User: The target is ribonucleoside-diphosphate reductase from Enterovirga sp. DB1703.

Target sequence: MTRSRLPQRRICERFDMTRGNIGYAVTVGFDGSSPREIFVSTHRNTGEMTALARDAAILASLALQYGCPLHVMQAALTRESDGTAAGLAGAVIDQIIERGIAA

Starting nanobody, numbered sequentially: QVQLQESGGGLVQPGGSLRLSCSASGSSISDDTLGWYRQALGKQRELVANIFPKGGTRYIDSVKGRFTISRDNAKNMVYLQMNSLKPEDTAVYFCNAVRVSPDGGVPPEDYWGQGTQVTVSS

All structures and binding effects here are computed rather than measured.

What does R58K do in the nanobody's CDR2?

Advisor: Predicted affinity falls sharply. R58 forms salt bridges with the target's D94 and E98, despite lying near the like charge of R79, whereas the lysine mutant cannot be placed reliably on the target. Lysine keeps the charge, so the reach and hydrogen bonding of arginine's broad guanidinium group probably matter too.

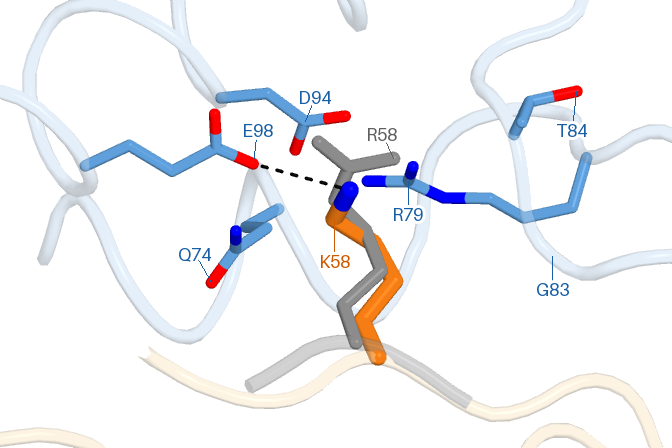
R58K beside the target's R79, D94 and E98, with the old side chain in gray, the new one in orange and target residues in blue. Each close-up shows one of several predicted models, with close polar atoms joined by dashes; the text goes by what most predictions agree on, which may be fewer bonds.

User: What about R58Y together with D110Q in CDR3?

Advisor: Predicted affinity is far lower, and no dependable binding mode emerges. Tyrosine cannot form R58's salt bridges, while glutamine alters a residue that hydrogen bonds to the target's H71 and rests against V72. Either mutation, or both, could be responsible.

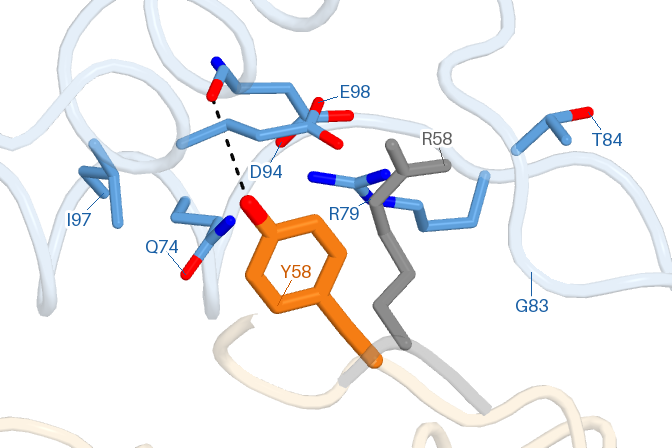
R58Y with the target's R79, D94, I97 and E98.

User: How does G56K in CDR2 fare?

Advisor: It is predicted to be strongly deleterious. G56 makes a backbone-to-backbone hydrogen bond with the target's S81, but with lysine the nanobody's position becomes uncertain. A side chain may crowd this close approach, or the loop may need a backbone shape that glycine adopts most easily. The starting design remains the running best.

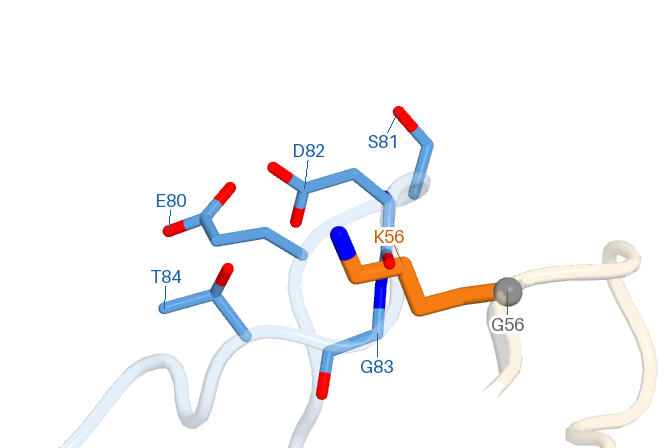
G56K laid onto the earlier design's pose, near the target's S81, D82 and G83.

User: And T33S in CDR1 combined with P108W in CDR3?

Advisor: Predicted affinity rises, making this mutant the running best. S33 still lies against the target's A75, though without threonine's hydrogen bond to that backbone. P108 touched V72 and A76, while W108 covers C68, P69 and V72, a largely nonpolar patch that plausibly suits a broad ring.

Elsewhere, the nanobody's F52 gains contact with Q74, and its I60 with E98. It gives up Y37's contact with H71 and the hydrogen bonds from Q44 to S33 of the target and from G56 to S81. With both mutations made together, neither can take sole credit.

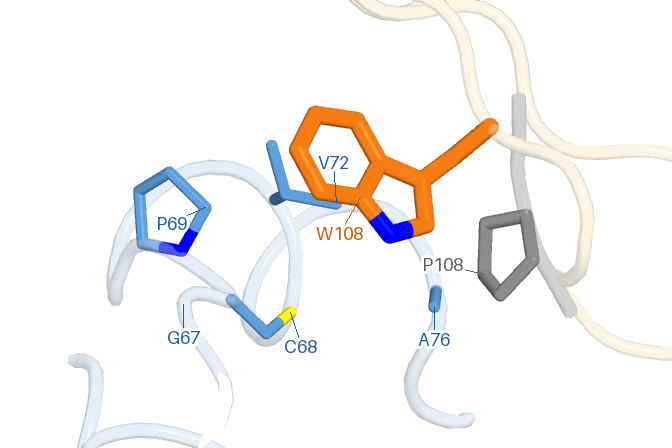
P108W with the target's C68, P69, V72 and A76.

User: What happens with K54G in CDR2 plus W108P?

Advisor: Predicted affinity decreases steeply, with no trustworthy model of the complex. K54 only grazes the target's S81, whereas W108 covers C68, P69 and V72. Losing the ring is a plausible cause, but the starting design docked with proline there, so the glycine, perhaps by loosening CDR2, may contribute as well.

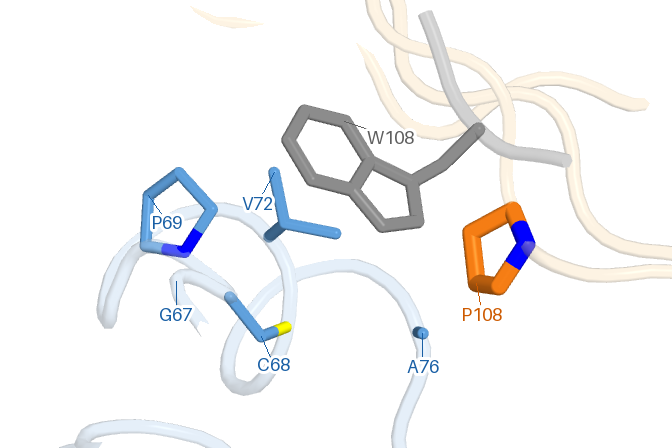
W108P with the target's C68, P69, V72 and A76.

User: What is the effect of V98I in CDR3?

Advisor: Predicted affinity is lower. V98 sits against V72 and A75 on a target helix, and isoleucine keeps these contacts while reaching H71. The nanobody's Y37 also returns to H71, but F52 loses Q74. The extra carbon may nudge the nanobody out of a snug fit, so added contact need not help.

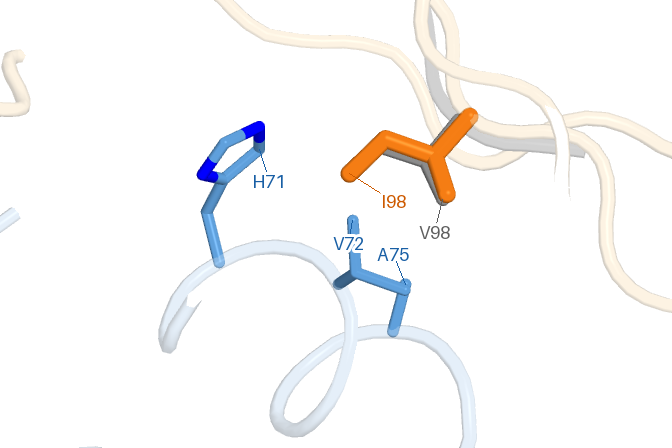
V98I with the target's H71, V72 and A75.

User: How about G56T?

Advisor: Predicted affinity falls a long way. In the running best, G56 just skims the target's S81, D82 and G83, and threonine leaves the docking unresolved. Since both a long side chain and a short branched one fare badly, glycine's small size or backbone freedom seems important, even without the earlier hydrogen bond.

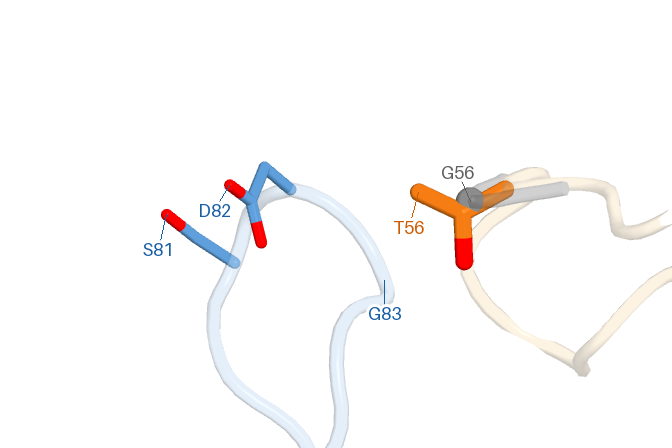
G56T beside the target's S81, D82 and G83.

User: What does V106S do in CDR3?

Advisor: It is predicted to be beneficial, and the mutation is carried forward. Neither valine nor serine makes lasting contact with the target, so the contacts do not explain the gain. A small polar residue might suit an exposed part of the loop better.

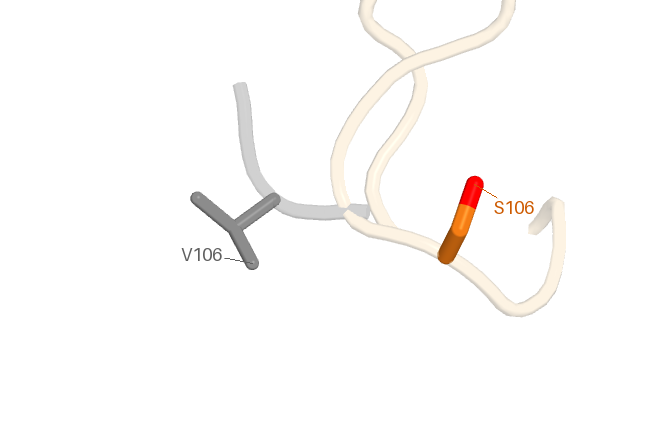
V106S with the old binder laid onto the new pose and no target residue close enough to draw.

User: And D32M in CDR1?

Advisor: Predicted affinity increases, and this mutant becomes the running best. Position 32 stays clear of the target with either residue, so again the contacts offer no explanation. Removing a negative charge or altering the loop next to the nanobody's S33 could act indirectly.

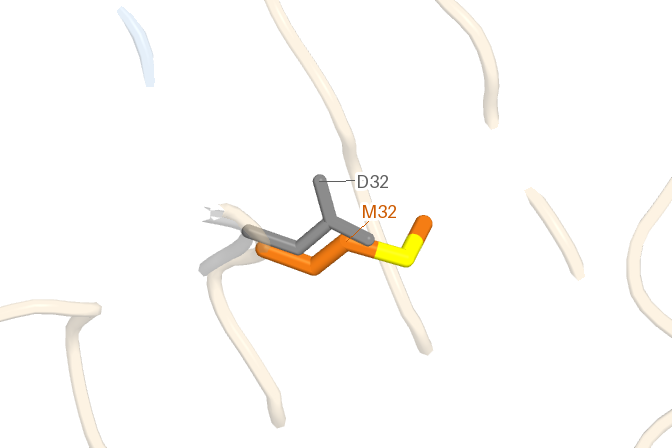
D32M, with no target residue near enough to be shown.

User: What comes of V98S?

Advisor: Predicted affinity is much lower. Where valine fits against the target's V72 and A75, the smaller, polar serine only brushes them and H71, probably leaving a nonpolar spot underfilled. Taken with isoleucine, this suggests that the position needs a hydrophobic side chain of about valine's size.

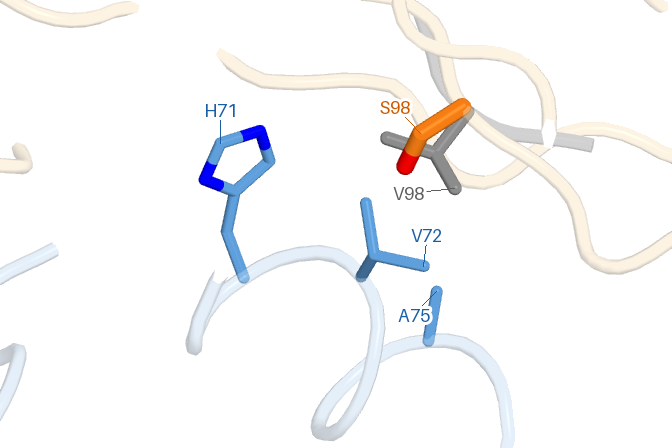
V98S with the target's H71, V72 and A75.

User: How does R58Q compare with the running best?

Advisor: Predicted affinity decreases. The salt bridges to the target's D94 and E98 disappear, although glutamine touches E98 and hydrogen bonds to both it and Q74. The nanobody's N50 also gains a hydrogen bond to Q74, while its S33 leaves A75.

The penalty is milder than lysine's, although the two were made in different backgrounds. That suggests charge is only part of arginine's role, and that a neutral hydrogen-bonding group can partly stand in.

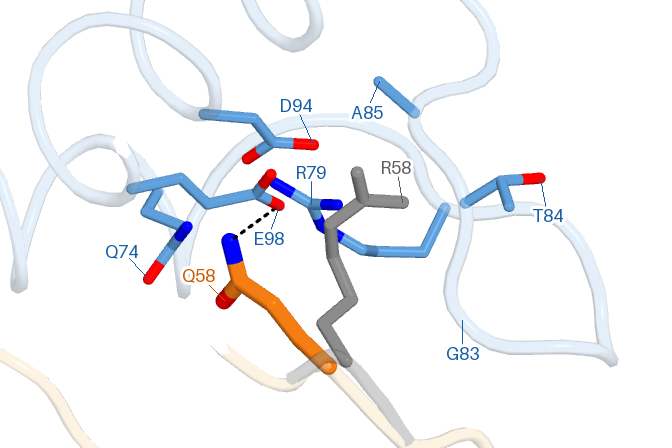
R58Q with the target's Q74, R79, D94 and E98.

User: What about T57V in CDR2?

Advisor: It is predicted to be neutral, so T57 stays. Threonine's backbone hydrogen bonds to the backbone of the target's D82, whereas the similarly shaped valine makes only glancing contact with D82 and G83. Neither that bond nor the hydroxyl appears essential.

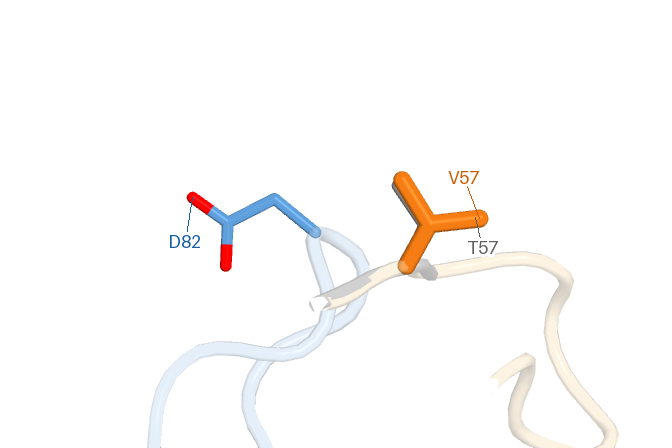
T57V next to the target's D82.

User: What does F52Y do in the same loop?

Advisor: Predicted affinity falls. F52 lies against the target's Q74, R79 and G83. Tyrosine retains R79 and G83 and adds a hydrogen bond to R79, but loses Q74, which now hydrogen bonds to the nanobody's N50. Accommodating the hydroxyl may shift the ring at a cost the new bonds do not repay.

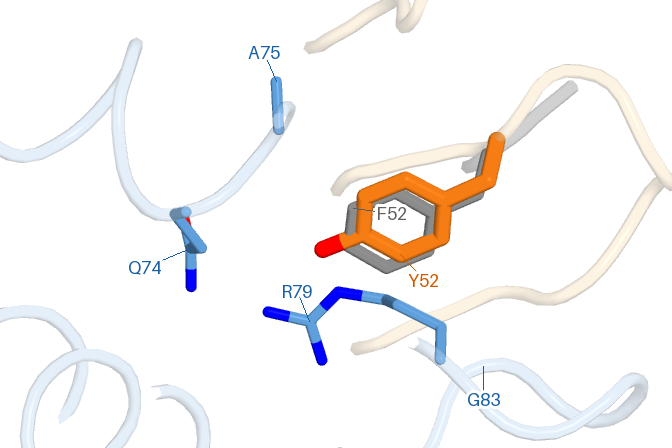
F52Y with the target's Q74, A75, R79 and G83.

User: And F52L?

Advisor: This one is predicted to be highly deleterious. Leucine also keeps R79 and G83 and loses Q74, with N50 again bonding to Q74, and this time the nanobody's S33 comes away from A75. Since tyrosine costs less, a flat aromatic ring seems to fill this site best, preferably without a hydroxyl.

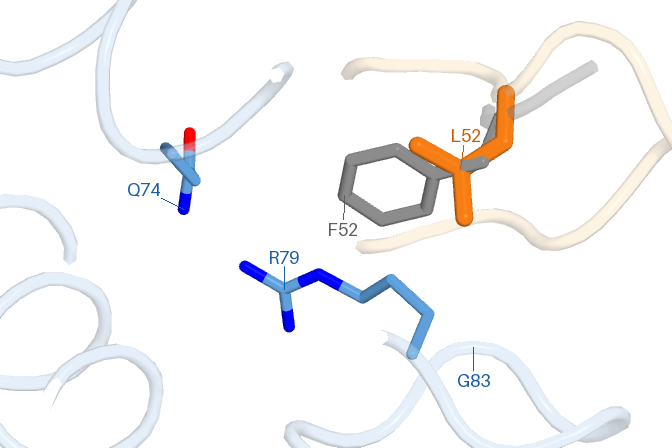
F52L with the target's Q74, R79 and G83.

User: What happens when W108I is paired with D110L?

Advisor: Predicted affinity is far lower, and the mutant has no convincing placement on the target. Isoleucine offers less surface than W108 for covering C68, P69 and V72. Leucine cannot make the side-chain hydrogen bonds available to D110, which bonds to H71 and nestles against H71 and V72. The separate costs cannot be told apart.

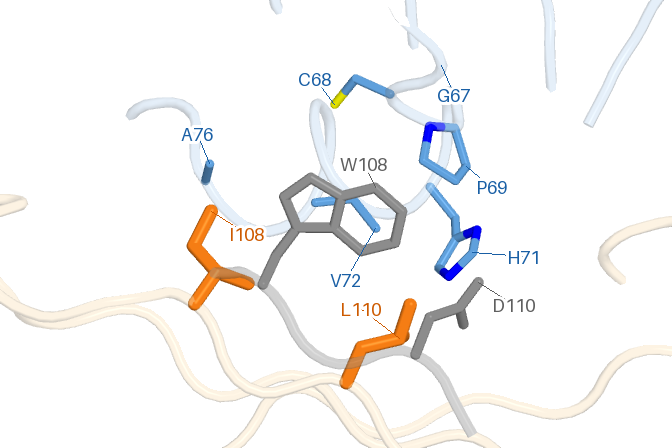
W108I and D110L with the target's C68, P69, H71 and V72.

User: How about S33A with Y59F in CDR2?

Advisor: Predicted affinity is essentially unchanged, and the running best stays as it is. Alanine meets the target's A75 as serine does, and position 59 is barely within reach of E98 with either ring. F52 loses contact with G83. Both hydroxyls look dispensable, unless opposing effects cancel.

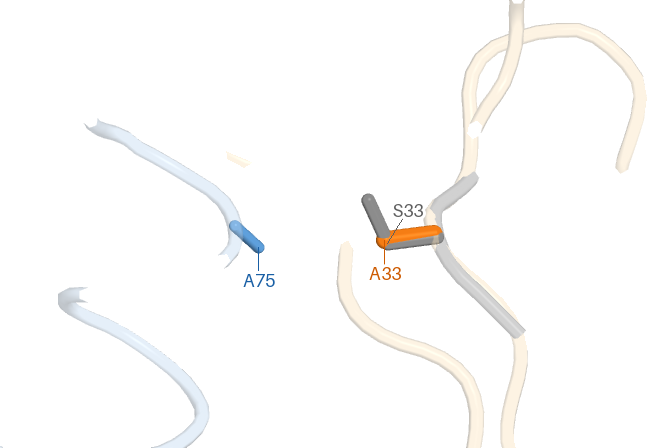
S33A beside the target's A75.

User: Which design is best overall, and what does this target want from a binder?

Advisor: The best design carries D32M, T33S, V106S and P108W. Its predicted affinity is far higher than the starting design's, and its interface is modelled with confidence.

Final sequence: QVQLQESGGGLVQPGGSLRLSCSASGSSISDMSLGWYRQALGKQRELVANIFPKGGTRYIDSVKGRFTISRDNAKNMVYLQMNSLKPEDTAVYFCNAVRVSPDGGSPWEDYWGQGTQVTVSS

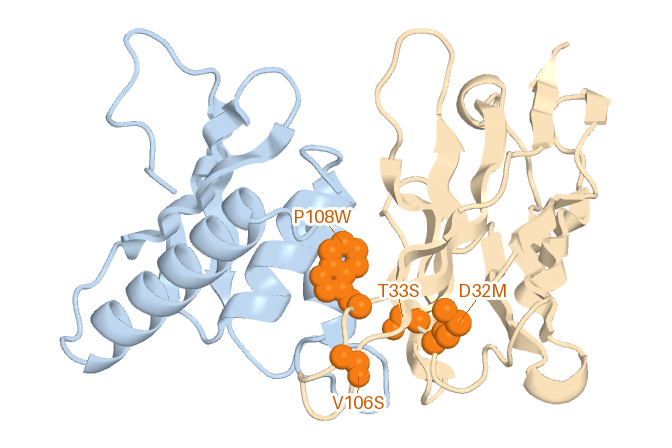
The whole final complex, with the target in pale blue, the binder in pale orange and side chains that differ from the start as orange spheres.

In CDR2, the predictions favor arginine at 58 for salt bridges with the target's D94 and E98, phenylalanine at 52 against Q74, R79 and G83, and glycine at 56 beside the S81 to G83 loop.

Along the target's helix from H71 to A76, they favor valine at 98 and are compatible with a small residue at 33. The best design also has W108 over C68, P69 and V72, and D110 hydrogen bonded to H71, though neither was changed alone. The nanobody's L47, I60, V100 and W112 add contacts whose importance is untested.

Away from the interface, M32 and S106 improve predicted affinity for unclear reasons, while positions 57 and 59 appear to tolerate conservative changes. The predictions argue against adding a side chain at 56, resizing V98, or replacing F52 or R58, even with similar residues or ones that bring new hydrogen bonds.